# Tuning a minibinder against a fibronectin type-III domain

The target is a fibronectin type-III domain-containing protein from Attheya septentrionalis. The site is mostly β-strand with adjoining loops, mixing hydrophobic and charged side chains.

Target sequence: MASLPAAPKLDFIGATETEITVDFMPTAAVHSYELEWKQYPQSWASDAQRCIFKTSDVGATKKIRANATELDPGMTYTIRVVCKDGSGNRGKPGPDLIIDTEAVSCTPKPSCIIL

Starting binder, 72 residues: QYYEEFYRRNRRELERYYNRYLSLSEEARYRIYQMVKEYARRFGVSRFRSTEEFAYFLYRFLREYGLEHLLQ

Backbone model:
């Protein structure tokens, strides 16, 4: 008898210099999801950042859109999702998604520099 | 845009390649990601807009250079 289902696969939606947006299809009987991210090749155990999303905040039949925030520009991140039950137990993490943040804007606001 | 139509028509094959890629180690995926990124830049793509676009360039890269063994 499995206590938590396998975490869903992430799809990439978009990135900025400081945020990465992904979505995934929720799985049945999951209380909440934890989005985790780190820079490659940092450690999941010591360096990962995380954010928690309760299933009650979105419809169970719709894709959940989630953001990794406060990221460094021009860096390669690995991002994964973990299912959690109502007791806080964590399931096996889903497959990591590898994505770059955008570098510092290639269209910097010249008015700030030139003027 | 054109990659979306190609993806739709070839979904089974592209998903097969992408799922194999996802099953690789973090290090292997990182190496392939950097190669595909460099390959895509040759076509004016500086960043991927979706998983489908990445999968499209992954497929094309591996097939053009005969590097499908990297997915093993």
């Amino acid at each position: 008898m499995a206590s938590l289902p396998a975490a869903p696969k992430l799809d990439f939606i978009g990135a900025t210099e400081t945020e990465i947006t992904v979505d995934f299809m929720p799985t049945a009987a999951v209380h909440s999801y934890e989005l985790e991210w780190k820079q490659y090749p940092q450690s999941w155990a010591s360096d990962a950042q995380r954010c928690i999303f309760k299933t009650s905040d979105v419809g169970a039949t719709k894709k959940i859109r989630a953001n990794a925030t406060e990221l460094d520009p021009g860096m390669t991140y690995t991002i994964r999702v973990v299912c959690k039950d109502g007791s806080g137990n964590r399931g096996k993490p889903g497959p990591d998604l590898i994505i770059d943040t955008e570098a510092v804007s290639c269209t910097p606001k010249p008015s700030c520099i030139i003027l | 845009q054109y990659y979306e139509e190609f993806y739709r028509r070839n979904r089974r094959e592209l998903e097969r390649y992408y799922n194999r890629y996802l099953s690789l180690s973090e290090e292997a995926r990182y190496r392939i990601y950097q190669m595909v990124k460099e390959y895509a830049r040759r076509f004016g793509v500086s960043r991927f807009r979706s998983t489908e676009e990445f999968a499209y360039f992954l497929y094309r890269f591996l097939r053009e250079y005969g590097l499908e063994h990297l997915l093993q």

The binder's helix 2 lies across target Lys38, Tyr40, Thr76, Thr78 and the stretch from Asp96 to Asp100, while the following loop and helix 3 reach target Glu102 and Phe12. All structures and outcomes here are computed predictions, not laboratory measurements.

Each round alters the best design so far, called the parent sequence. Changed residues always belong to the binder.

## Round 1

Leu22→Gln with Ala28→Asp ranks better, and both changes are kept. On helix 1, Leu22 only grazes target Asp96, whereas glutamine hydrogen-bonds to that residue's backbone. Position 28, on helix 2, has no lasting target contact either way. The new bond may explain the gain, but neither change is tested alone.

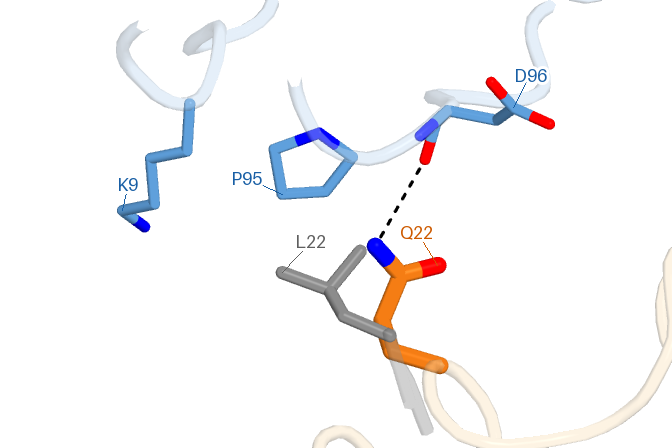
Leu22→Gln near target Lys9, Pro95 and Asp96, with the old side chain gray, the new one orange and target residues blue. Each close-up shows one of several predicted models, with close polar atoms joined by dashes; the text counts only contacts that most of the models share.

## Round 2

Arg9→Glu with Thr51→Ser scores below the parent sequence and is dropped. Position 9, on helix 1, stays off the interface, and serine on helix 3 brushes target Leu97 as threonine does. Elsewhere, binder Lys37 loses a hydrogen bond to target Thr76, so the cost may be indirect.

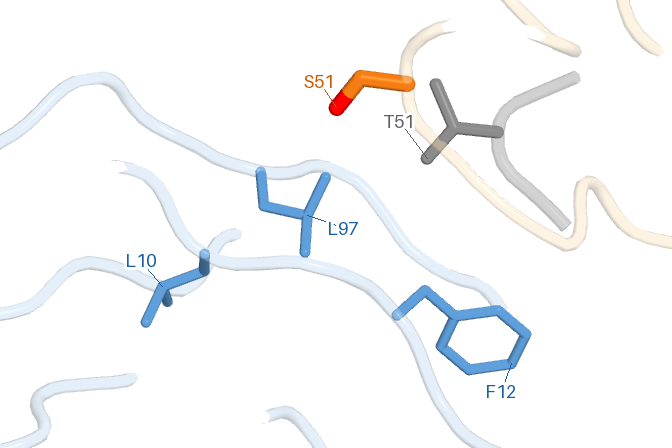
Thr51→Ser with target Leu10, Phe12 and Leu97.

## Round 3

With the loop changes Arg47→Met and Arg49→Ile, predicted affinity falls, so neither stays. Methionine still rests against target Glu102 but, being uncharged, cannot keep arginine's salt bridge. That is the likelier cause, since position 49 only skims target Phe12 in both designs.

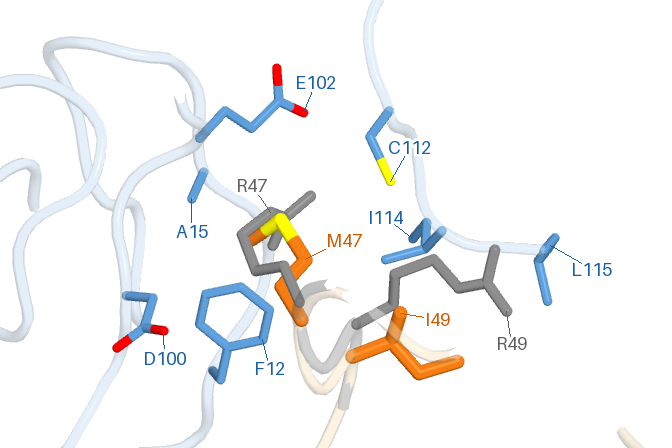
Arg47→Met and Arg49→Ile with target residues including Phe12, Asp100 and Glu102.

## Round 4

Tyr30→Asp with Arg49→Asp ranks far worse and is discarded. No reliable bound arrangement emerges. In the parent sequence, Tyr30 on helix 2 lies against target Tyr40 and Thr76, while Arg49 is peripheral. Replacing a packed ring with a small, charged group is the more probable problem.

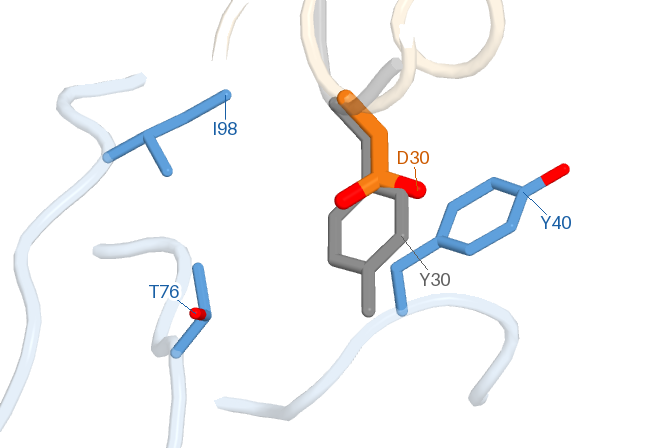
Tyr30→Asp overlaid on the parent sequence's pose, with target Tyr40, Thr76 and Ile98.

## Round 5

Tyr33→Arg alone is predicted to be very harmful and is not kept. This helix 2 tyrosine covers target Thr76, Ile98 and Asp100, hydrogen-bonding to the aspartate's backbone and side chain. Arginine could in principle pair with that aspartate, yet the model cannot place the variant confidently, suggesting the ring's packing matters more.

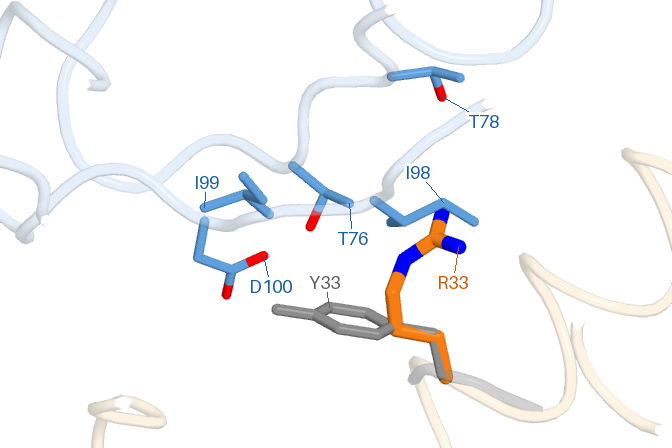
Tyr33→Arg overlaid on the parent sequence's pose, with target Thr76, Ile98 and Asp100.

## Round 6

Glu26→Tyr makes a much poorer predicted binder, so the parent sequence stands. Glu26, on helix 2, forms a salt bridge with target Lys38 and leans on target Tyr40. Tyrosine gives up the charge and adds bulk, and the binder's position becomes uncertain.

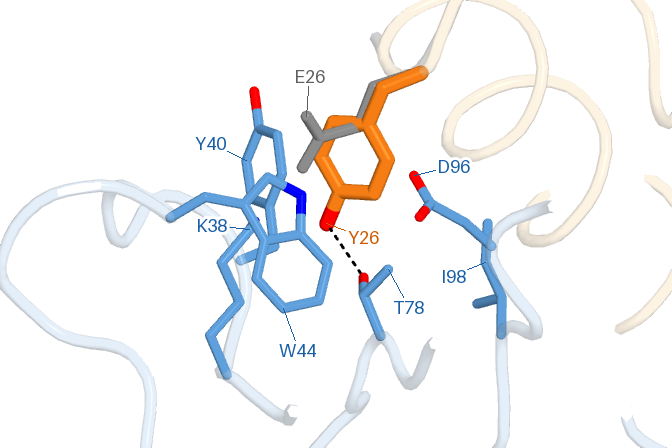
Glu26→Tyr with target Lys38, Tyr40 and Thr78.

## Round 7

Predicted affinity rises with Arg29→Gln, which is carried forward. On helix 2, arginine's salt bridge to target Asp96 gives way to glutamine packing on target Ile98.

Other contacts shift too. Binder Asn19 and Glu26 gain hydrogen bonds to target Lys9 and Thr78 respectively, and binder Gln22 meets target Pro95. Binder Glu27 eases off target Tyr40, while binder Tyr33 loses target Thr76 and its bond to the target Asp100 side chain. The shorter residue may let the helices seat better.

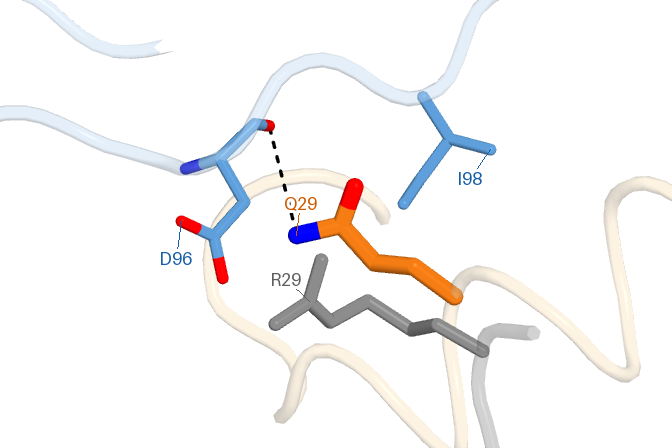
Arg29→Gln with target Asp96 and Ile98.

## Round 8

Glu26→Pro with Thr51→Ser scores far below the parent sequence and is rejected. No dependable complex is predicted. Proline cannot reproduce glutamate's bonds to target Lys38 and Thr78, and it tends to distort helices. Thr51 hydrogen-bonds to the backbone of target Phe12, so that change may contribute as well.

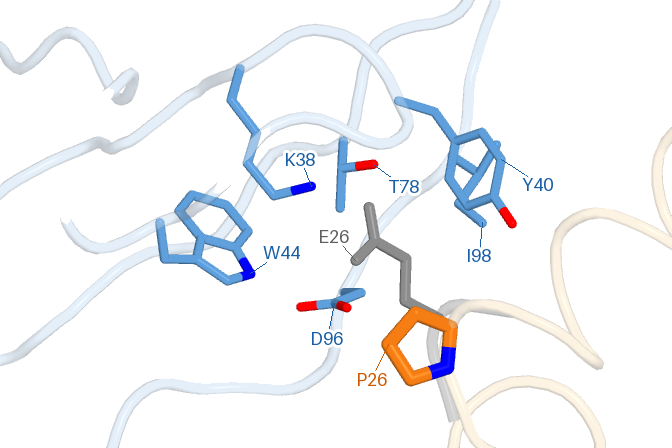
Glu26→Pro with target Lys38, Tyr40 and Thr78.

## Round 9

Together, Glu27→Ala and Tyr30→Lys rank far worse, and both are dropped. The variant has no convincing placement. Glu27, on helix 2, hardly reaches target Tyr40, so suspicion falls on losing the ring that packs against target Tyr40 and Thr76. Both charges now fare badly at position 30, though each comes with another change.

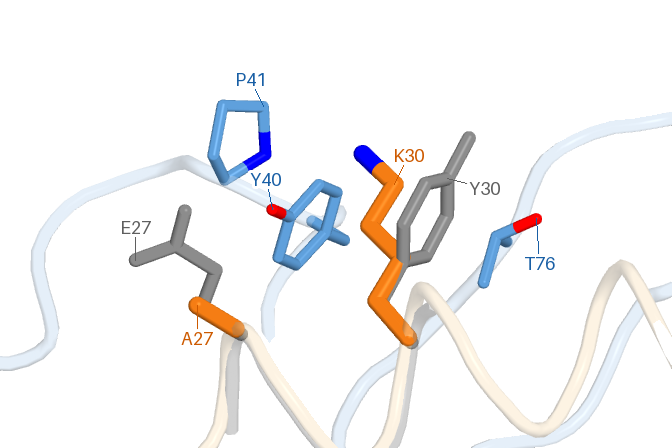
Tyr30→Lys and Glu27→Ala overlaid on the parent sequence's pose, with target Tyr40, Pro41 and Thr76.

## Round 10

Glu26→Leu sends predicted affinity sharply down and is not retained. Leucine keeps the packing on target Tyr40 and Thr78, adds target Ile98, and removes a negative charge near target Asp96. However, the salt bridge to target Lys38 and hydrogen bond to target Thr78 disappear. Taken with tyrosine and proline, this suggests the site needs glutamate's carboxylate.

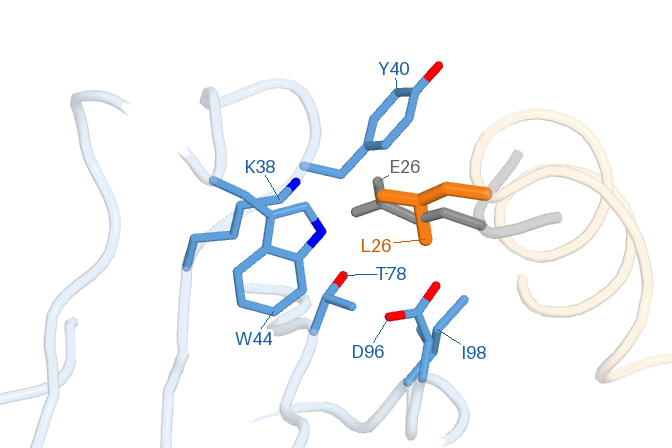
Glu26→Leu with target Lys38, Tyr40, Thr78 and Ile98.

## Round 11

Gln22→Leu with Phe57→Leu is predicted to be helpful, giving a new parent sequence. The restored Leu22 packs on target Lys9, replacing glutamine's contact with target Pro95 and backbone bond to target Asp96. Position 57, on helix 3, makes no persistent target contact but might affect the binder's own packing. Credit cannot be divided, though the bond from round 1 appears dispensable.

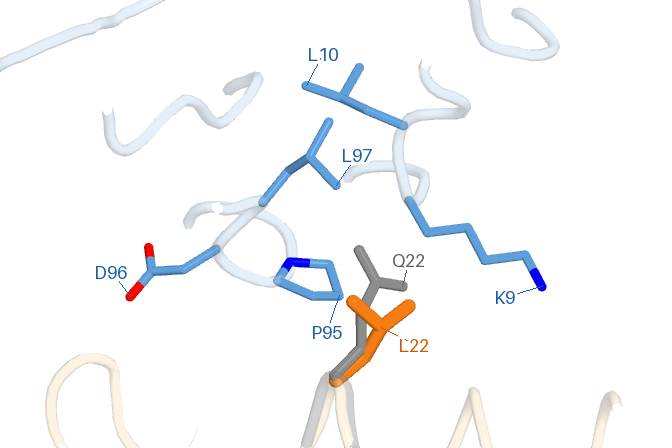
Gln22→Leu with target Lys9, Pro95 and Asp96.

## Round 12

Gln29→Arg with Tyr33→Arg ranks far worse, so neither is adopted. The bound geometry is unresolved. In the parent sequence, both residues pack on target Ile98, with Gln29 bonding to the backbone of target Asp96 and Tyr33 to that of target Asp100. Arginine is already the poorer option at each position in rounds 5 and 7.

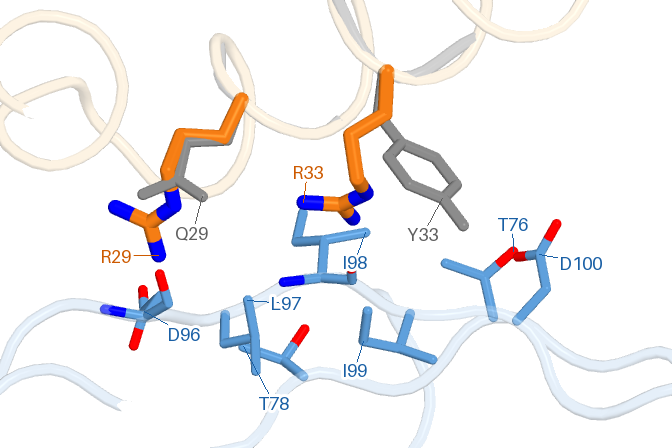
Tyr33→Arg and Gln29→Arg overlaid on the parent sequence's pose, with target Asp96, Ile98 and Asp100.

## Round 13

Tyr30→Phe with Ser46→Pro scores above the parent sequence, and both carry forward. Phenylalanine keeps target Tyr40 and Thr76 and adds target Ile98, so the hydroxyl seems unnecessary. Proline has no stable target contact but might stiffen its loop. Binder Leu22 and Phe48 gain packing on target Pro95 and Ile99 respectively, while binder Gln29 stops packing on target Asp96. Either change could be responsible.

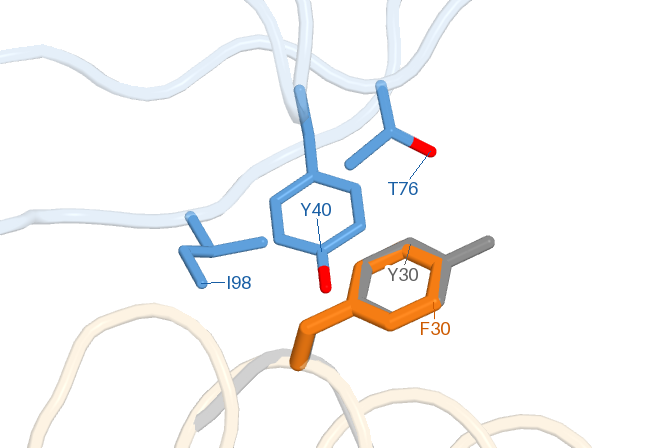
Tyr30→Phe with target Tyr40, Thr76 and Ile98.

## Round 14

Gln29→Glu with Tyr33→Ser yields a far poorer predicted binder and is set aside. The model finds no trustworthy fit. Serine is probably too small to replace tyrosine across target Ile98, Ile99 and Asp100, and glutamate would bring negative charge close to target Asp96.

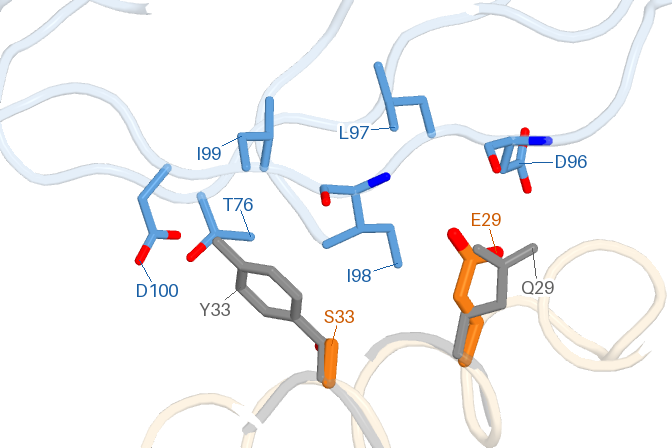
Tyr33→Ser and Gln29→Glu overlaid on the parent sequence's pose, with target Asp96, Ile98 and Asp100.

## Round 15

Gln29→Leu with Phe48→Leu ranks about the same, leaving the parent sequence in place. Leu29 packs on target Asp96 and Ile98 without glutamine's backbone bond. Leu48, in the loop, gives up target Ile99 and just brushes target Phe12, while binder Leu22 loses target Pro95. Both positions may be tolerant, or the effects may cancel.

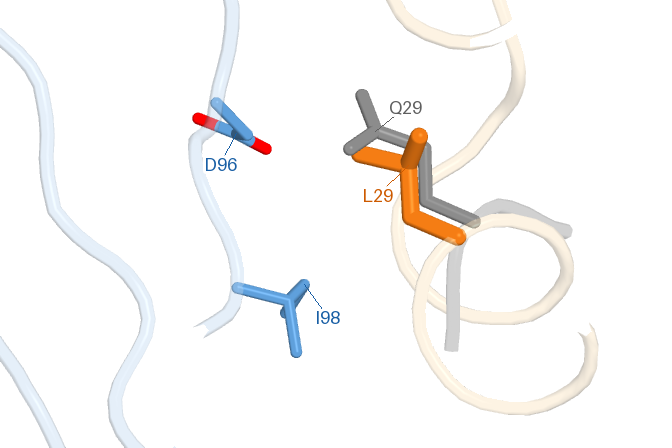
Gln29→Leu with target Asp96 and Ile98.

## Round 16

Ser50→Tyr is predicted to be strongly harmful and is dropped. Both side chains make only glancing contact with target Phe12, so the contacts do not explain the result. A bulky ring might disturb the loop leading into helix 3.

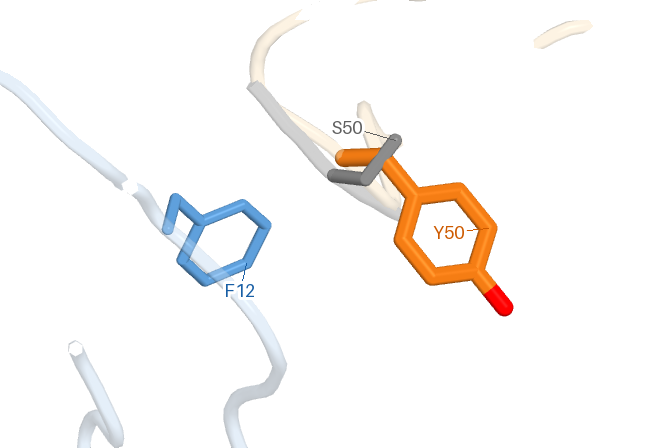
Ser50→Tyr with target Phe12.

## What this target wants from a binder

The best design comes from round 13. It ranks far better than the start and has a confidently predicted interface, carrying Ala28→Asp, Arg29→Gln, Tyr30→Phe, Ser46→Pro and Phe57→Leu.

Final sequence: QYYEEFYRRNRRELERYYNRYLSLSEEDQFRIYQMVKEYARRFGVPRFRSTEEFAYLLYRFLREYGLEHLLQ

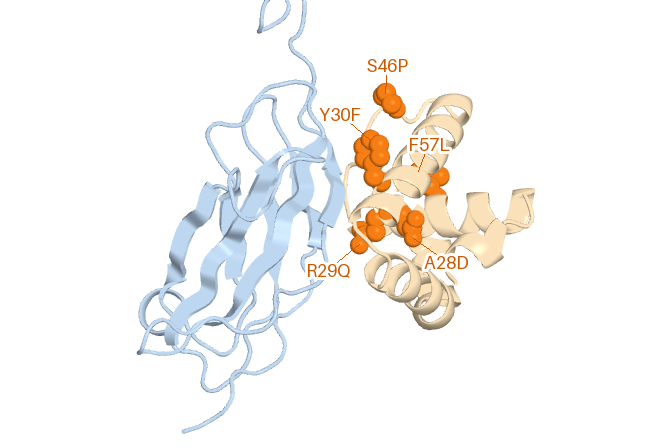
The final complex, with the target pale blue, the binder pale orange and side chains that differ from the start as orange spheres.

The predictions favor an interface centered on binder helix 2. Position 26 wants glutamate, facing target Lys38 and Thr78. Position 30 suits an aromatic ring against target Tyr40, Thr76 and Ile98, and position 33 wants tyrosine over target Ile98 to Asp100. Position 29 does best with an uncharged side chain on target Ile98, glutamine or possibly leucine.

Around this center, the favored design pairs binder Lys37 and Arg47 with target Asp100 and Glu102 respectively. Binder Asn19 and Leu22 meet target Lys9, binder Phe48 rests on target Ile99, and binder Thr51 bonds to the backbone of target Phe12. These contacts are less directly tested.

The predictions argue against trading the carboxylate at 26 for hydrophobic packing, replacing the rings at 30 or 33 with charged or small residues, or putting tyrosine at 50.